Q: The target is a KTSC domain-containing protein from Veillonellaceae, possibly just one domain of it: MHLISVESSNVECIGYEDGVIEVHFNNGYVYQYTGTTSSLFDEFLNSESKGRFVHQRLKDNFPTIRIE

The starting binder is a nanobody: QVQLVESGGGSVQAGGSLRLSCAASGRTDSIYFMAWFRQAPGKERENVAVINWGDGSAYYAESVKGRFTISRDNAKNTVYLQMNSLKPEDTAVYYCAAYALSRRGGRYRLLDGYWGQGTQVTVSS

How does it sit?

A: It has no reliably predicted position on the target. Every structure and binding outcome here is computed, and none comes from measurement. Residues are numbered sequentially along each chain, without an antibody scheme. Changes are always to the binder, and each round is compared with the incumbent, the best design so far.

Q: What happens in round 1, with Y59R in CDR2 and Y99W, G105N and L110I in CDR3?

A: They are predicted to impair binding. Neither design docks convincingly, so contacts cannot explain the difference. The start remains the incumbent.

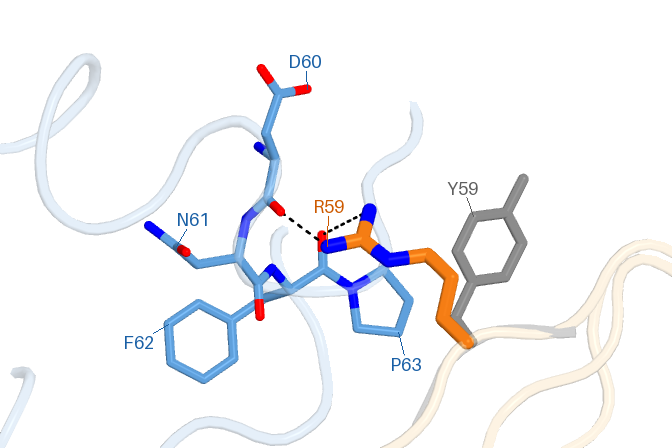
Y59R near target D60, N61, F62 and P63, with the old binder laid onto the new pose; old side chains are gray, new ones orange and target residues blue. Only one of the repeated predictions is pictured each time, with dashes for its possible hydrogen bonds; the text follows the consensus of the predictions, so the two can differ.

Q: Round 2 pairs F33Y in CDR1 with S102R, Y108G and D112T in CDR3. The result?

A: Binding is again predicted to be impaired. The placement stays too uncertain to interpret, and the changes are dropped.

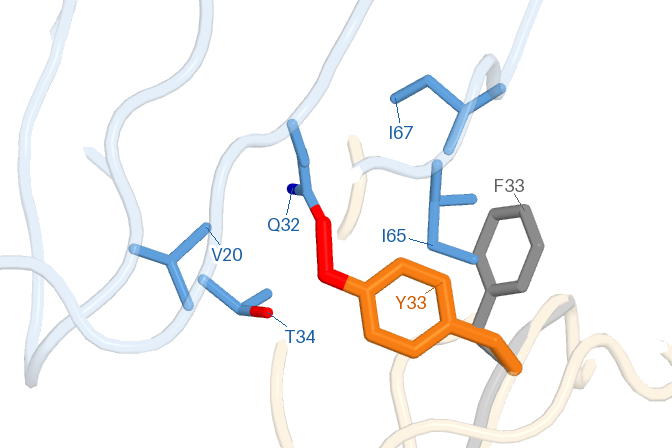
F33Y near target V20, Q32, T34, I65 and I67, with the old binder laid onto the new pose.

Q: And round 3, with N52D in CDR2 plus Y99W, D112K and G113A?

A: This is predicted to improve binding greatly, and becomes the incumbent. A defined interface appears. W99 hydrogen-bonds to the backbone of target D18 and lies against G19, T34 and G35; glycines leave room for a broad ring to approach the main chain. A113 rests on target D18 and hydrogen-bonds to it through its own backbone. K112 only grazes that residue, and D52 has no consistent partner. Tryptophan looks important, but it did not rescue round 1, so context probably matters.

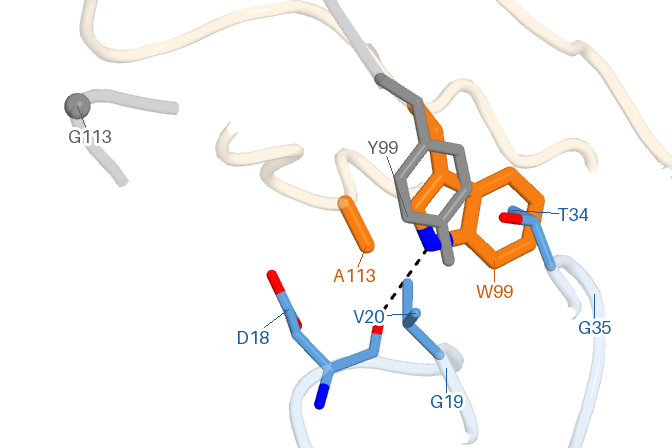
Y99W and G113A beside target D18, G19, V20, T34 and G35.

Q: Round 4 brings F33L, Y59R, Y108W and A113N. How does it fare?

A: It is predicted to impair binding severely and is discarded. The docking becomes unreliable. All four replaced residues touched the target: F33 on T34, P63 and I65, Y59 along the D60 to P63 loop, Y108 on I67, and A113 on D18. Any of them could matter.

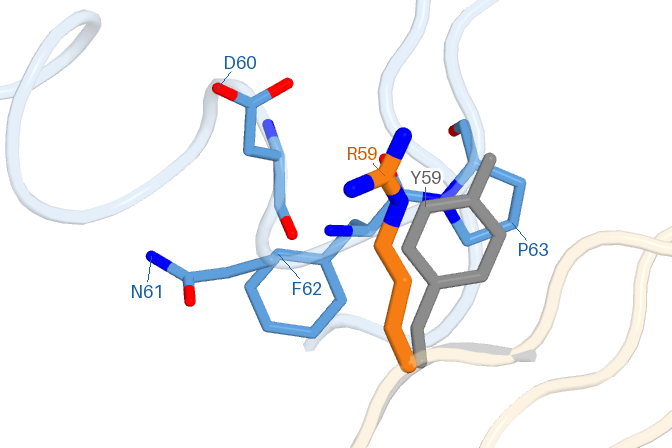
Y59R near target D60, N61, F62 and P63, with the variant laid onto the incumbent's pose.

Q: What about Y59S, R109F, L111N and K112Q in round 5?

A: The prediction is badly impaired binding, with no dependable pose, so the incumbent stays. The three CDR3 residues made little or no contact, which casts suspicion on Y59S: serine is too short to cover the target loop as tyrosine did.

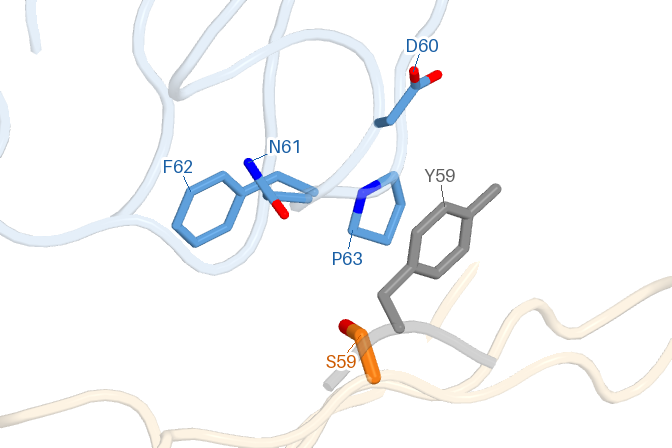
Y59S beside target D60, N61, F62 and P63.

Q: Round 6 tries W99F and A113G. What follows?

A: Predicted binding is sharply impaired, and neither is kept. The interface dissolves. Phenylalanine lacks tryptophan's ring NH, the likely donor to the backbone of target D18, while glycine loses alanine's methyl and loosens the loop. Either could contribute.

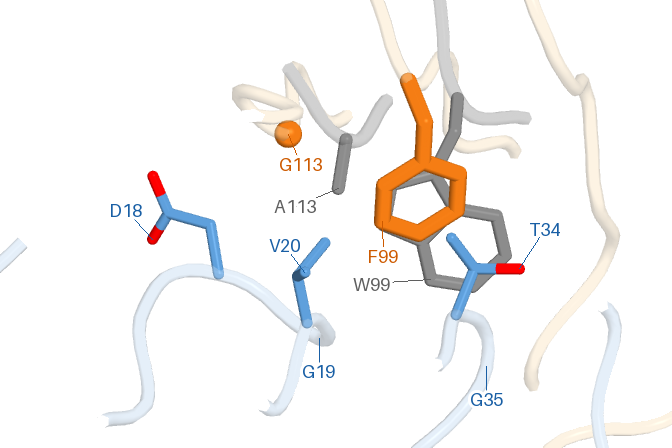
W99F and A113G beside target D18, G19, V20, T34 and G35.

Q: And F33L with Y59F, in round 7?

A: The pair is predicted to impair binding heavily and is rejected. No trustworthy pose remains. Both residues lay against target P63; leucine changes the shape of that contact, and phenylalanine removes a hydroxyl beside a partly polar loop. Their effects cannot be separated.

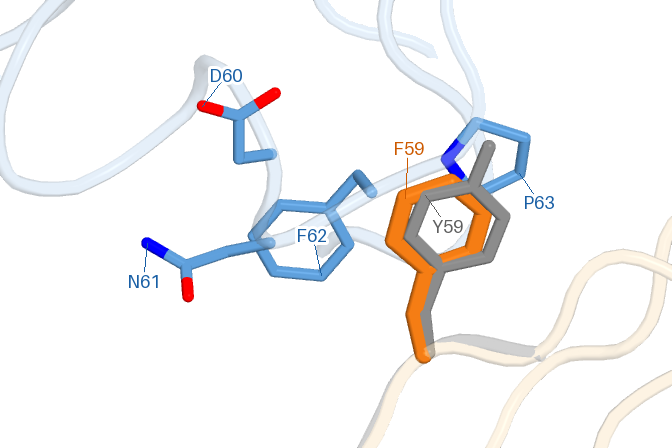
Y59F near target D60, N61, F62 and P63, with the variant laid onto the incumbent's pose.

Q: Round 8 combines Y32H and F33V in CDR1 with L110N and L111N. What do they do?

A: They are predicted to improve binding, and all four carry forward. L111 merely brushed target T34, whereas N111 sits on V20 and hydrogen-bonds to Q32 and T34. An amide can both donate and accept, which suits these polar strand residues. H32 retains contact with target I65, while V33 gives it up but keeps T34 and P63. N110 has no steady partner. Binder N47, V50 and D52 gain packing on target T37, G35 and P63 respectively, perhaps because the smaller valine lets the surfaces settle, though N47 loses a hydrogen bond.

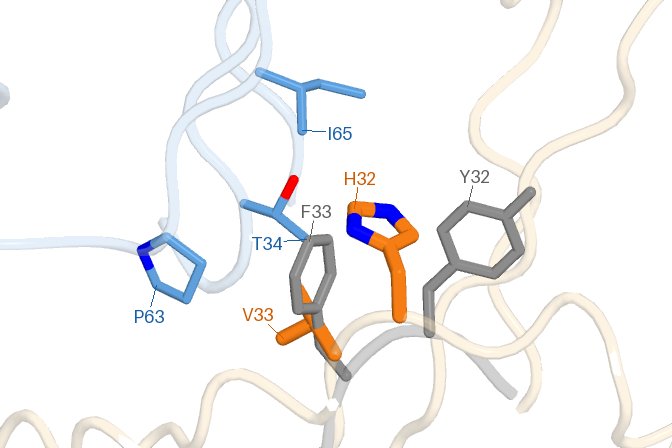
F33V and Y32H beside target T34, P63 and I65.

Q: How does round 9 go, with V33F, Y108L, N111L and A113G?

A: A large impairment of binding is predicted, so the incumbent holds. Leucine at 111 cannot make asparagine's side-chain hydrogen bonds, and L108 loses target I67. F33 touches the same residues as valine, but the packing just gained by binder N47, V50 and D52 disappears. New hydrogen bonds from binder G113 and E44 apparently do not compensate.

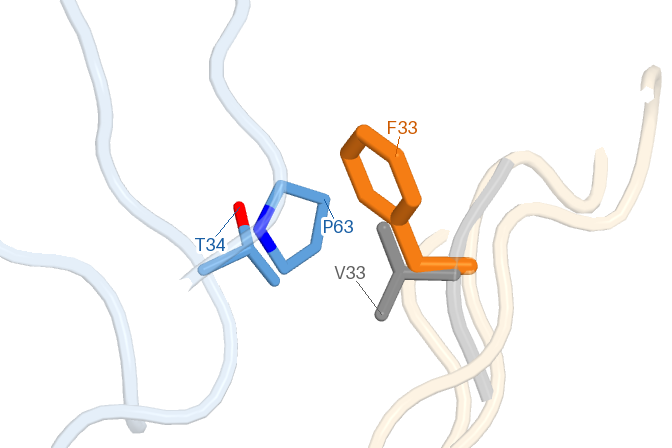
V33F beside target T34 and P63.

Q: Round 10 has V33W, V50Q, D52G and R107K. The outcome?

A: These are predicted to impair binding greatly and are set aside. R107 formed a salt bridge with target E68; lysine, equally charged but shorter, only skims I67. W33 loses target T34, and G52 loses P63. Q50 trades packing on target G35 for a hydrogen bond to the T34 backbone, seemingly too little return.

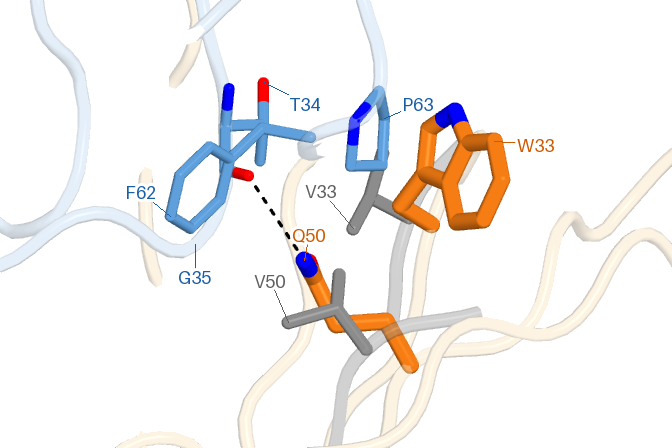
V50Q and V33W beside target T34, G35, F62 and P63.

Q: What of V50M, Y108T, R109G and N111R in round 11?

A: Binding is predicted to be impaired, and the incumbent stands. The longer M50 additionally reaches target F62, but T108 hardly contacts I67, and G109 forfeits arginine's salt bridge with E68. R111 keeps target V20 and the hydrogen bond to Q32, but not the one to T34. The losses plausibly outweigh the gains.

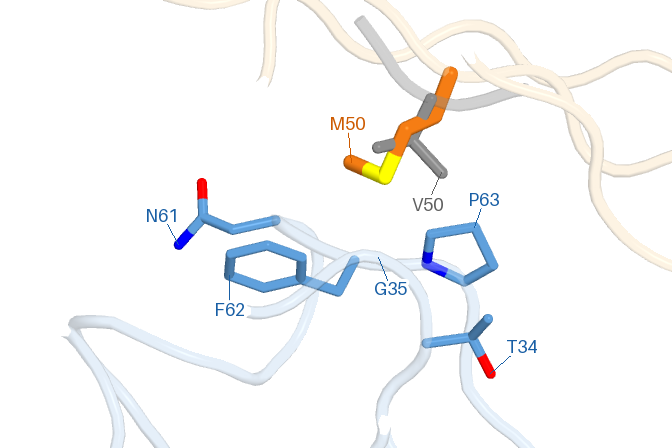
V50M beside target T34, G35, N61, F62 and P63.

Q: Round 12 stays within CDR3: W99Y, L101I, R107H and N111T. What happens?

A: Predicted binding is strongly impaired, and nothing is retained. Y99 still hydrogen-bonds to target D18, but lies on V20 and T34, leaving both glycines. T111 bonds only to target Q32, and H107, shorter and mostly neutral, loses the E68 salt bridge. Closer packing of I101 on target I65 appears insufficient.

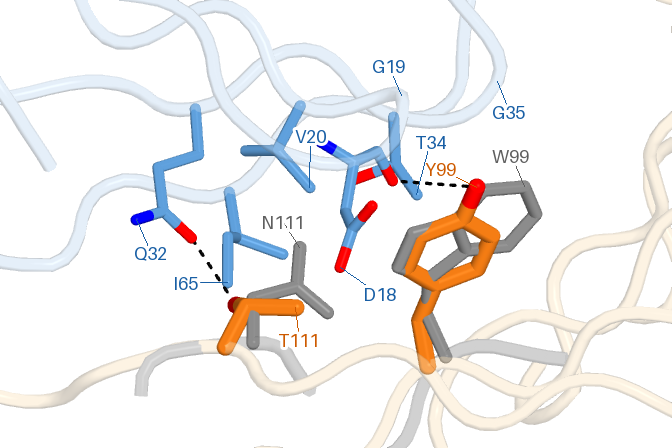
W99Y and N111T beside target D18, G19, V20, Q32, T34, G35 and I65.

Q: And round 13, with I51L in CDR2 and K112D?

A: The pair is predicted to improve binding, giving a new incumbent with the original aspartate back at 112. Neither new residue touches the target consistently. Binder H32 gains target T34, while binder W115 loses a hydrogen bond to D18. The contacts leave this gain unexplained.

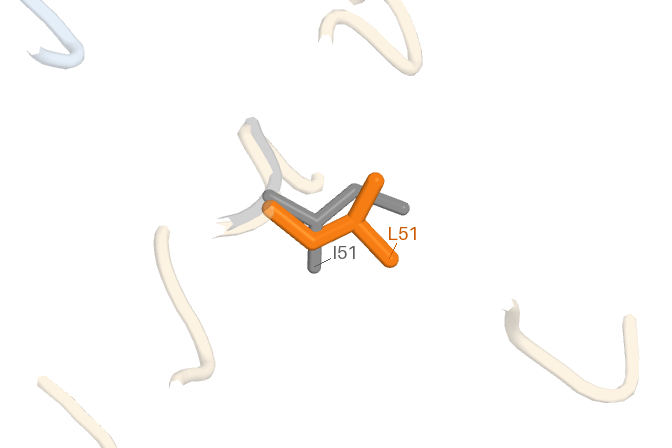
I51L, with no target residue close enough to be drawn.

Q: Round 14 tries H32Y, W99Y, N111L and A113G. How do they compare?

A: They are predicted to impair binding considerably and are dropped. Y32 adds a hydrogen bond to target T34 and packing on I65, but Y99 again leaves the glycines, and L111 and G113 both lose their hold on the target.

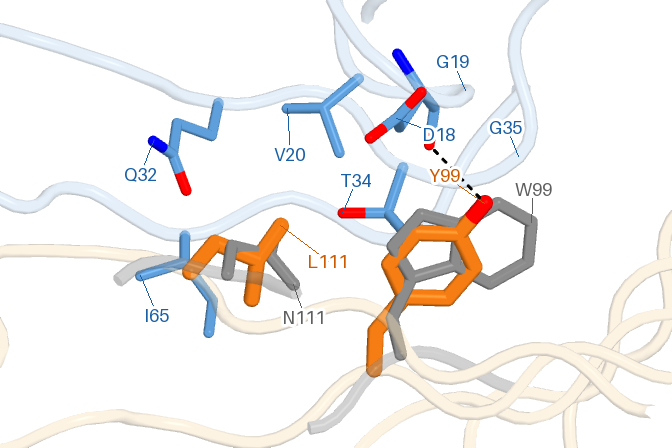
W99Y and N111L, from the four-change variant, beside target D18, G19, V20, Q32, T34, G35 and I65.

Q: What about W99Y and N111L alone, in round 15?

A: Even these two are predicted to impair binding severely, so the incumbent remains. Y99 keeps its hydrogen bond but misses target G19 and G35, suggesting that ring shape matters too. L111 packs on target Q32 and I65 and bonds to Q32 through its backbone, but loses V20 and T34. Neither change is tested alone.

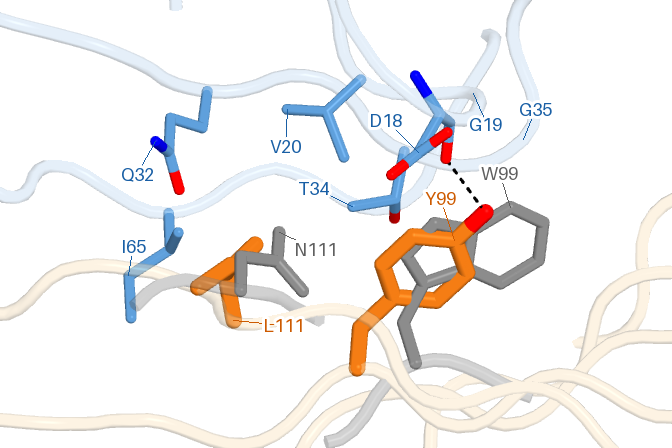
W99Y and N111L beside target D18, G19, V20, Q32, T34, G35 and I65.

Q: Round 16 brings V33I, D52K, L101F and R107Y. The result?

A: Heavily impaired binding is predicted, with no credible docking, and the set is rejected. Larger side chains may crowd the contacts that binder 33 and 52 made with target P63, and 101 with I65. Tyrosine also cannot form a salt bridge with target E68.

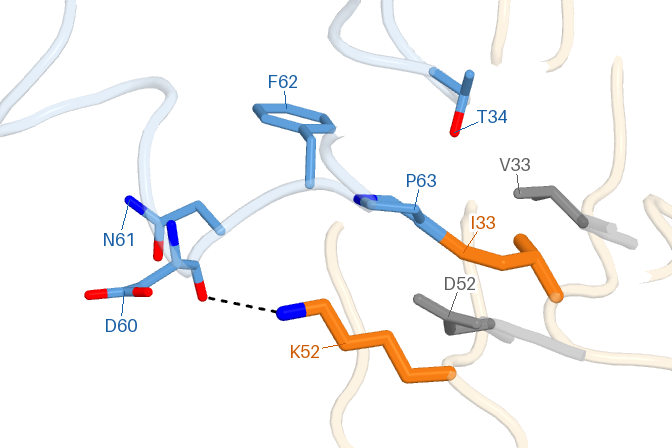
V33I and D52K beside target T34, D60, N61, F62 and P63.

Q: And V50L, Y59G, R107L and N111R in round 17?

A: They are predicted to impair binding greatly, and the incumbent stays. The pose becomes uncertain. Glycine removes the ring covering target D60 to P63, and L107 removes the charge facing E68. These are likely causes, though V50's packing and N111's hydrogen bonds are also at stake.

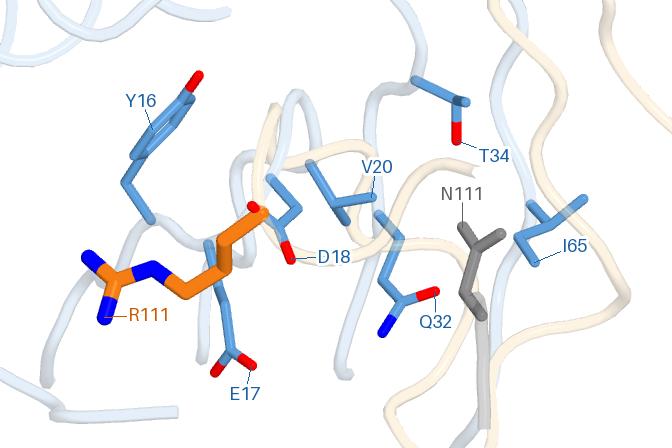
N111R near target Y16, E17, D18, V20, Q32, T34 and I65, with the variant laid onto the incumbent's pose.

Q: Which design is best overall?

A: The one from round 13, predicted to bind far better than the start, with a confidently modelled interface. It carries Y32H, F33V, I51L, N52D, Y99W, L110N, L111N and G113A: QVQLVESGGGSVQAGGSLRLSCAASGRTDSIHVMAWFRQAPGKERENVAVLDWGDGSAYYAESVKGRFTISRDNAKNTVYLQMNSLKPEDTAVYYCAAWALSRRGGRYRNNDAYWGQGTQVTVSS

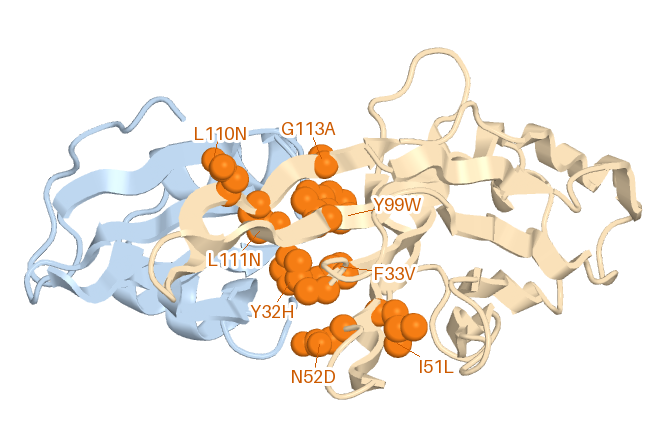
The final complex, with the target pale blue, the binder pale orange and side chains that differ from the start as orange spheres.

Q: What does this target want from a binder?

A: The changes came in groups, so individual preferences are inferences. In CDR3, the predictions favor tryptophan at 99, lying over target G19, T34 and G35 and bonding to the D18 backbone, with alanine at 113 against D18. They favor asparagine at 111 to bridge target Q32 and T34, arginine at 107 for E68, and L101 and Y108 to cover I65 and I67.

Around target P63, they favor tyrosine at 59 along the loop, with compact V33, V50 and D52 alongside. Binder H32, F37 and N47 complete the surface on target T34, G35 and T37.

The predictions argue against smaller rings at 99, leucine at 111, replacing Y59 or R107, and adding bulk at 33.